Student: How can a nanobody grip PTS cellobiose-specific enzyme IIA, at a helical site where greasy side chains lie among charged and very small ones?

The target sequence is: MTVLEEMQGAAFQIIAHAGEARSHYVEAIRLARADDFEAAQQLIEKGEEAFRSIHDLHLSLIQKEAAGEQLPFSLLLIHAEDQMLTTETIHLLAIEMIEMCKKMNTLSK

The starting nanobody is: QVQLQESGGGLVQPGGSLRLSCAASGSISGFDFLGWYRQPPGKQREWVATILKSGRLFYADSVKGRFAISRDNAKNTVYLQMNDLKPEDTAVYYCNAVKGLMASWGQGTQVTVSS

This is the structural model for those sequences.
């Protein structure tokens, strides 16, 4: 297996799991808007689980470069990095938005 | 959010063939990535094949030359043709679709290759 093929497989898997995590976070916000905070919390946790599955893949590529292996340039891997960063941002915002929904619920009652 | 459902799994002898289907609840023509992944018994899920919106195809080394990913936008379906199956191909096969910031997984279909 070439380094490029290994990088491609890792990138596709990162993109898929990051997308899963983001989908869970967005749906958690929607559940919180419907006052289903228990289900919203469960989806936050599923998103966190999906995101953790990426970490080892990403770390393994960093370790290869740090050990002196020349990794080829890959726009696909750069895209995967963008997906990871975007997912962490959405995670933070989803948590904040759920808390806002809880406050709004108490005020409307 | 698109829903995905895999089908076509089953029990097959080594050297046999199967064709997996992944039916989407909506249009797949705009999806950036469509792919197949598999989870062998006791192992983590691993990438198998991807088709881009452009039609460009990518395969894991372990399946290259034996598996073919394709799509039919009119039927909103992604396929995985699996030929020359081996016991190590035994796994639950999952379909994944990525559009923009969102992705969906199917529920999985079991493929078992044994004599």
């Amino acid at each position: 297996m070439t380094v490029l093929e290994e990088m491609q497989g890792a990138a596709f898997q990162i993109i898929a799991h990051a997308g899963e995590a983001r989908s869970h976070y967005v749906e958690a916000i929607r559940l919180a808007r419907a006052d289903d905070f228990e289900a919203a919390q469960q989806l936050i946790e599923k998103g966190e689980e999906a995101f953790r599955s990426i970490h080892d893949l990403h770390l393994s590529l960093i370790q290869k470069e740090a050990a002196g292996e020349q990794l080829p340039f890959s726009l696909l891997l750069i895209h995967a990095e963008d997906q990871m960063l975007t997912t962490e941002t959405i995670h933070l915002l989803a948590i904040e938005m759920i808390e806002m929904c809880k406050k709004m619920n108490t005020l409307s009652k | 959010q698109v829903q995905l459902q895999e089908s076509g799994g089953g029990l097959v002898q080594p050297g046999g063939s199967l064709r997996l289907s992944c039916a989407a609840s909506g249009s797949i023509s705009g999806f950036d990535f469509l792919g197949w992944y598999r989870q062998p018994p006791g192992k983590q899920r691993e990438w198998v094949a991807t088709i881009l919106k452009s039609g460009r195809l990518f395969y894991a080394d372990s399946v290259k030359g034996r598996f073919a990913i394709s799509r039919d936008n009119a039927k909103n379906t992604v396929y995985l043709q699996m030929n020359d199956l081996k016991p190590e191909d035994t796994a639950v096969y999952y379909c994944n679709a990525v559009k923009g910031l969102m992705a969906s997984w199917g529920q999985g279909t079991q493929v078992t290759v044994s004599s």

Tutor: Its framework and CDR loops surround target Phe12, while CDR3 runs past target Gly19, Arg22 and Ser23. Numbering is sequential, not by an antibody scheme. All structures and binding outcomes here are computed predictions, not measurements.

Student: What are aspartate in place of the binder's Gly100 and phenylalanine in place of Met102 likely to do to binding?

Tutor: Likely enhance it, so this variant becomes the template for further changes. Phe102 keeps methionine's contacts with target Ser23 and Val26 and adds Arg22. Asp100 has no stable partner, so the broad ring may be what helps, though neither change is isolated.

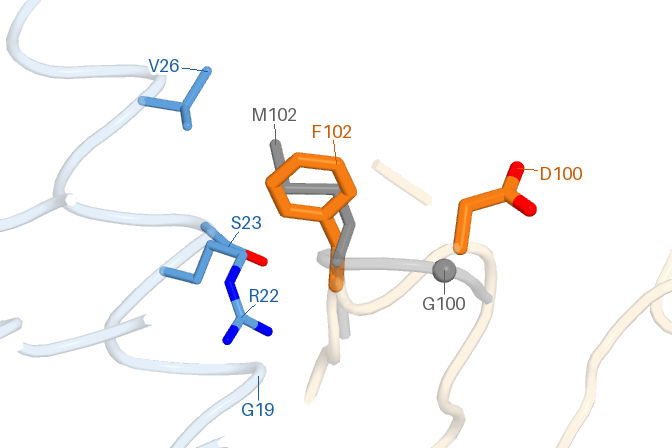
Asp100 and Phe102 near target Arg22, Ser23 and Val26, with old side chains gray, new ones orange and target residues blue. Only one of the repeated predictions is pictured each time, with dashes for its possible hydrogen bonds; the text follows the consensus of the predictions, so the two can differ.

Student: Do tyrosine in place of Phe33 and glycine in place of Ala103 improve binding?

Tutor: Yes, a predicted improvement, and both join the template. In CDR1, Tyr33 still rests against target Phe12 and Ile15, and its hydroxyl allows a hydrogen bond to His79. Gly103 gives up alanine's packing but retains backbone hydrogen bonds to target Gly19 and Ser23.

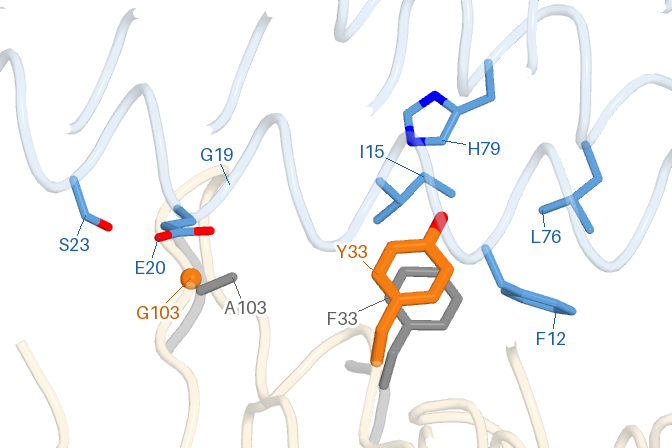
Tyr33 and Gly103 with target Phe12, Gly19, Ser23 and His79.

Student: What's the verdict on lysine in place of Tyr33, isoleucine in place of Thr50 and proline in place of Leu52?

Tutor: Unfavorable: much weaker predicted binding. Lys33 loses target Phe12 and His79, probably for want of the ring and hydroxyl. In CDR2, Ile50 still meets target Phe12, while Pro52 makes no lasting contact.

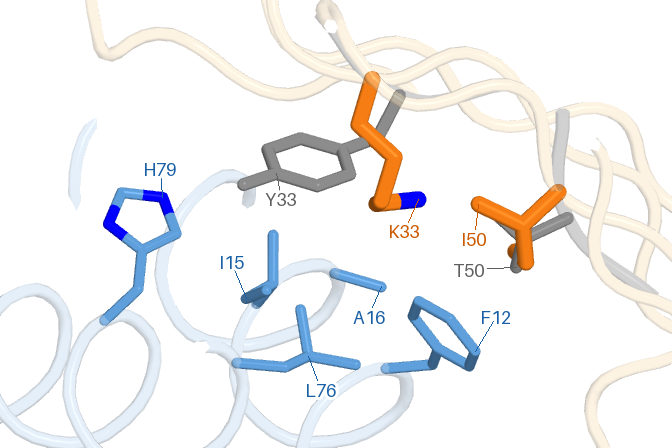
Lys33 and Ile50 with target Phe12, Ile15 and His79.

Student: How might tryptophan in place of Leu101, leucine in place of Phe102 and asparagine in place of Gly103 affect binding?

Tutor: They likely diminish it greatly. Trp101 gains target Thr86, but Leu102 disengages, and Asn103 trades glycine's hydrogen bonds for one to the backbone of target Ala16.

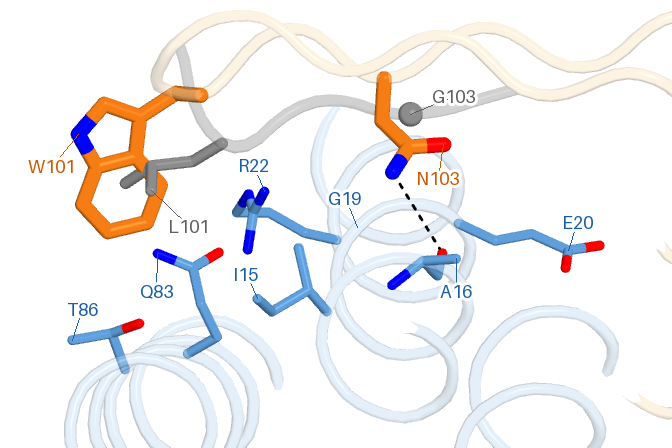
Trp101 and Asn103 with target Ala16, Gly19, Arg22 and Thr86.

Student: Is tryptophan in place of Leu101 an improvement alongside methionine in place of Phe102 and glutamine in place of Gly103?

Tutor: No, a large predicted regression, with no reliable bound structure to inspect. Glutamine may be too big where the binder's backbone approaches target Gly19.

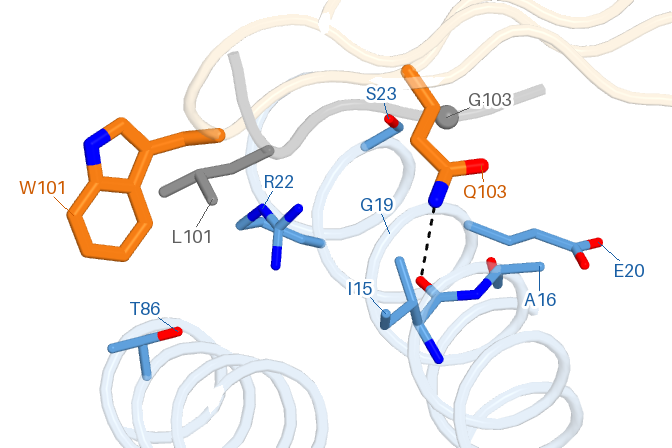
Trp101 and Gln103 with target Gly19, Arg22 and Ser23.

Student: What's the verdict on valine in place of Tyr33, asparagine in place of Phe102 and arginine in place of Gly103?

Tutor: Unfavorable: binding is expected to fall sharply. The geometry is uncertain, but removing two contacting rings and adding bulk beside the helix could all hurt.

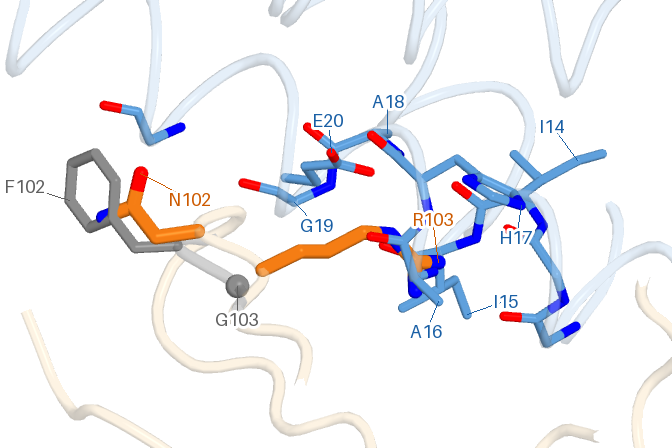
Asn102 and Arg103, laid onto the template's pose, near target Gly19 and Ser23.

Student: What should isoleucine in place of Leu52, glutamate in place of Arg56 and arginine in place of Leu101 do to binding?

Tutor: Likely enhance it, and the template takes all three. Ile52 nestles against target Phe12, which leucine only grazes. Arg101 keeps the backbone bond and packing with target Arg22 and reaches Gln83, while Glu56 has no steady partner. The extra packing may outweigh having two positive charges close together.

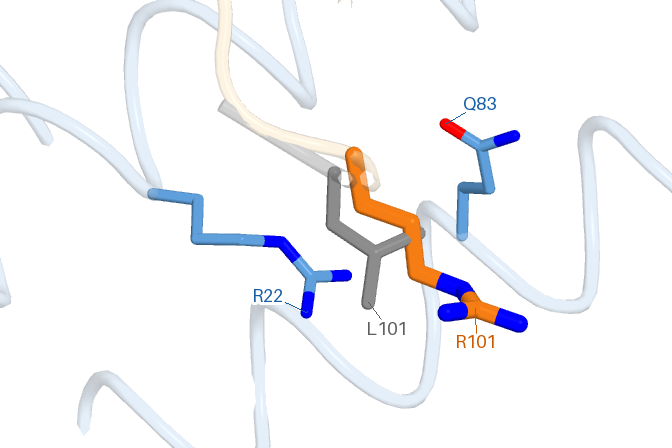
Arg101 with target Arg22 and Gln83.

Student: Do tryptophan in place of Thr50 and serine in place of Phe102 improve on that?

Tutor: No, a steep predicted regression, without a trustworthy placement. Tryptophan might crowd target Phe12, and serine offers little surface to target Val26.

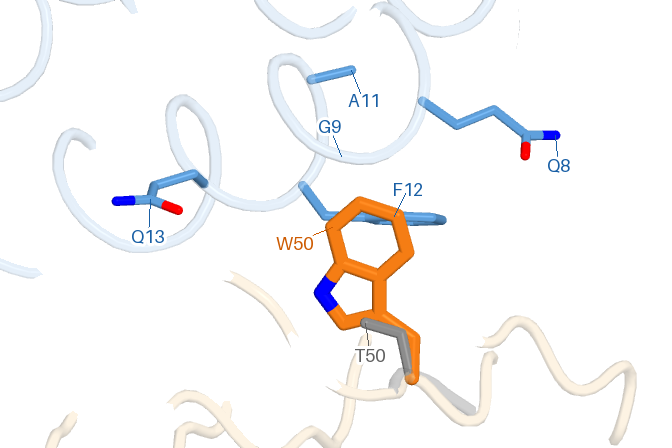
Trp50, laid onto the template's pose, near target Gly9 and Phe12.

Student: What's the verdict on phenylalanine in place of Tyr33, leucine in place of Phe102 and asparagine in place of Gly103?

Tutor: Unfavorable: far weaker modelled binding. Phe33 touches target Leu76 but loses the His79 bond, Leu102 again disengages, and Asn103 forfeits glycine's backbone bonds. A new salt bridge from binder Arg45 to target Glu20 evidently cannot compensate.

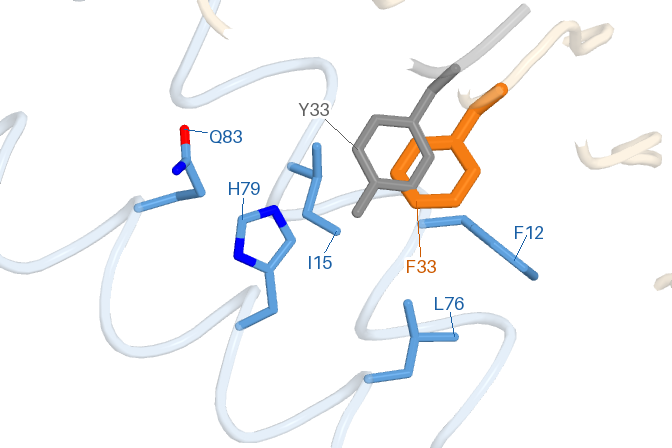
Phe33 with target Phe12, Leu76 and His79.

Student: And what would just phenylalanine in place of Tyr33 and asparagine in place of Gly103 do to binding?

Tutor: Likely diminish it greatly, even with Phe102 retained. The same hydrogen bonds to target His79, Gly19 and Ser23 disappear. Since Phe33 is present in earlier templates, asparagine displacing the backbone is the stronger suspect, though unproven.

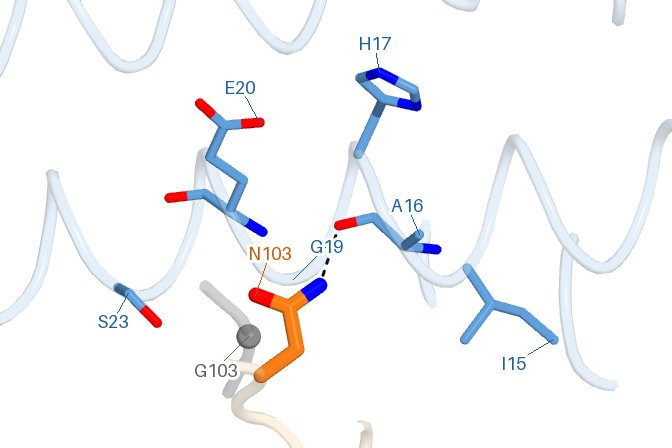
Asn103 with target Ala16, Gly19, Glu20 and Ser23.

Student: Are leucine in place of Tyr33 and aspartate in place of Val98 an improvement?

Tutor: No, a predicted regression. Leu33 preserves the packing but cannot hydrogen-bond to target His79. In CDR3, Asp98 only brushes target Ile15, a greasy neighbor that presumably suits valine better than a charge.

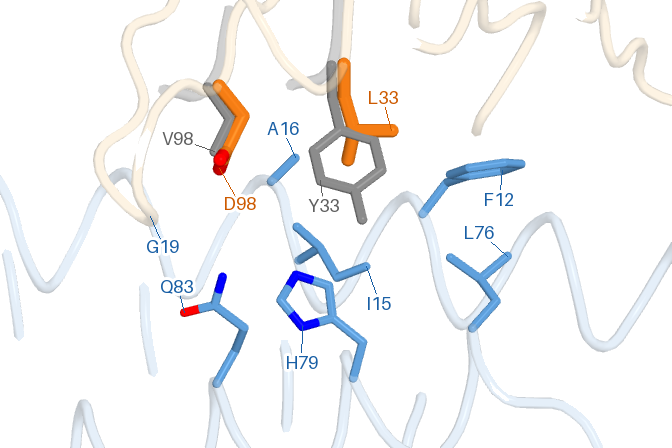
Leu33 and Asp98 with target Phe12, Ile15 and His79.

Student: What's the verdict on tryptophan in place of Tyr33, leucine in place of Ile52 and tyrosine in place of Phe58?

Tutor: Unfavorable: weaker computed binding. Trp33 spreads onto target Leu76 and His79 but lacks tyrosine's hydrogen bond. In CDR2, Leu52 lets go of target Phe12, and Tyr58 of target Gln8.

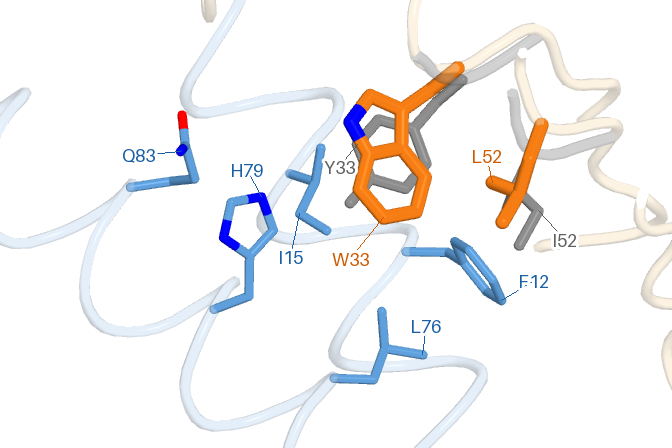
Trp33 and Leu52 with target Phe12, Leu76 and His79.

Student: How should phenylalanine in place of Ile52, lysine in place of Arg101 and proline in place of Gly103 affect binding?

Tutor: They likely diminish it severely. No dependable complex emerges, but proline has no backbone NH and restricts the chain, which could spoil the pairing with target Gly19.

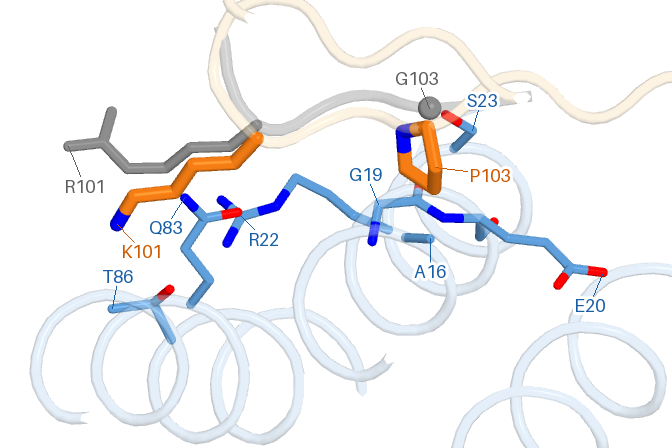
Lys101 and Pro103, laid onto the template's pose, near target Gly19 and Arg22.

Student: Does binding improve with arginine in place of Tyr33 and leucine in place of Phe102?

Tutor: No, it is predicted to regress badly. The contacts are unresolved, though both changes remove rings that lie against the target in the template.

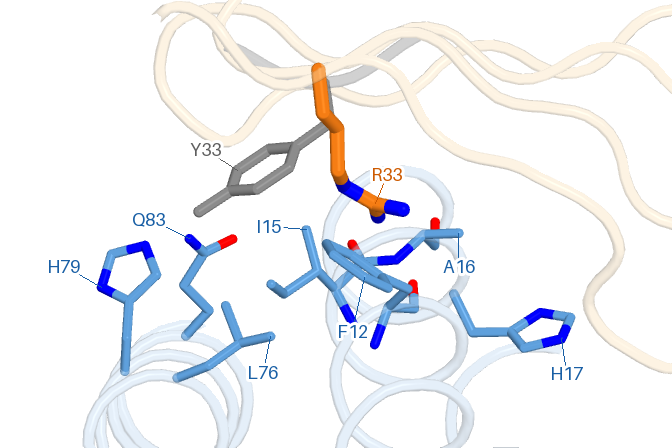
Arg33, laid onto the template's pose, near target Phe12, Ile15 and His79.

Student: What's the verdict on leucine in place of Phe58 and arginine in place of Asn96?

Tutor: Unfavorable: much weaker expected binding, with no clear docking. Leucine may cover target Gln8 and Phe12 less well, and arginine may not fit where Asn96 meets target Ala16.

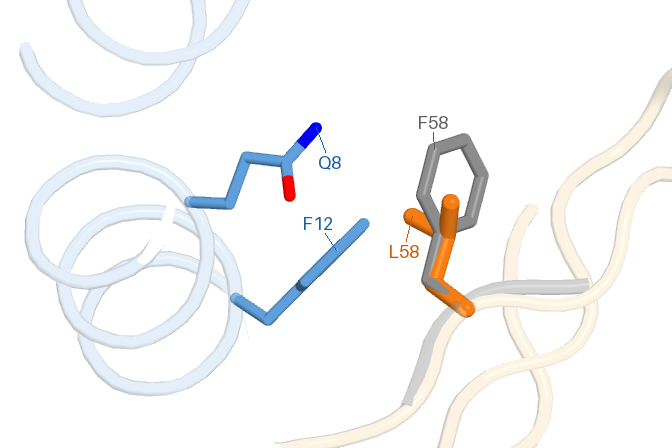
Leu58, laid onto the template's pose, near target Gln8 and Phe12.

Student: What are alanine in place of Ile52, glycine in place of Arg101 and methionine in place of Phe102 likely to do?

Tutor: Likely nothing much, so the template stays. Ala52 loses target Phe12, Gly101 keeps only the backbone bond to target Arg22, and Met102 still covers target Arg22 and Val26. Tyr33 adds packing with target His79, but the contacts don't fully explain why the losses cost so little.

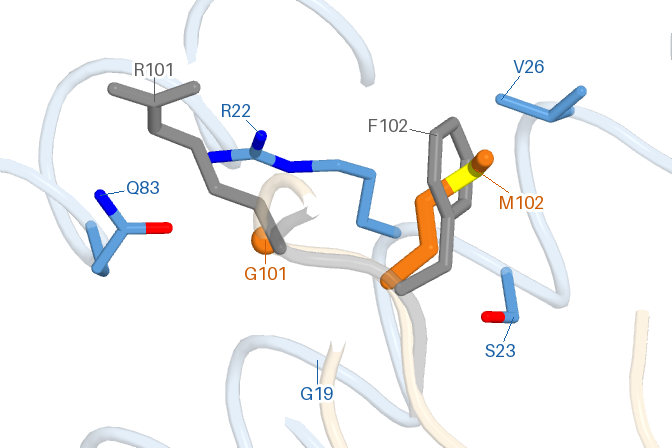
Gly101 and Met102 with target Arg22, Val26 and Gln83.

Student: Do methionine in place of Thr50, glutamate in place of Ile52 and tryptophan in place of Arg101 improve binding?

Tutor: No, a predicted regression. Met50 maintains contact with target Phe12, but charged Glu52 does not. Trp101 keeps the backbone bond without arginine's packing, and Phe102 slips off target Arg22.

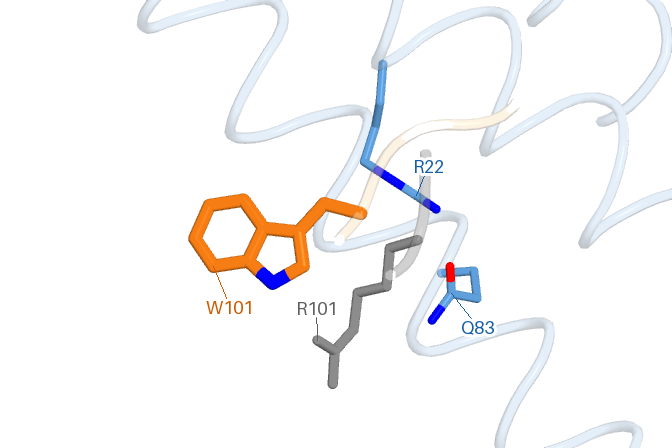
Trp101 with target Arg22 and Gln83.

Student: Which design comes out best overall?

Tutor: The template carrying Tyr33, Ile52, Glu56, Asp100, Arg101, Phe102 and Gly103, predicted to bind far better than the start.

Its sequence is: QVQLQESGGGLVQPGGSLRLSCAASGSISGFDYLGWYRQPPGKQREWVATIIKSGELFYADSVKGRFAISRDNAKNTVYLQMNDLKPEDTAVYYCNAVKDRFGSWGQGTQVTVSS

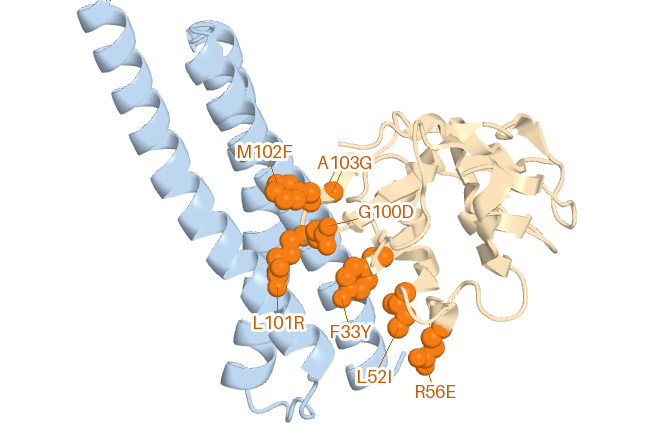
The final complex, target pale blue and binder pale orange, with side chains that differ from the start as orange spheres.

Student: So what does this target want from a binder?

Tutor: The predictions favor enclosing target Phe12 with the binder's aromatic Tyr33, Tyr37, Trp47 and Phe58, plus compact Thr50 and Ile52. Tyrosine suits position 33, apparently because it also bonds to target His79. Val98 covers target Ile15, while Asn96 and Trp105 meet target Ala16.

Further along the helix, they favor Gly103, whose backbone bonds to target Gly19 and Ser23, and phenylalanine or perhaps methionine at 102 against target Val26. Binder positions 52 and 101 seem more forgiving. They disfavor anything larger than alanine at 103, charges at 33, 96 or 98, and leucine or small polar residues at 102, though each of these is inferred from changes made in combination.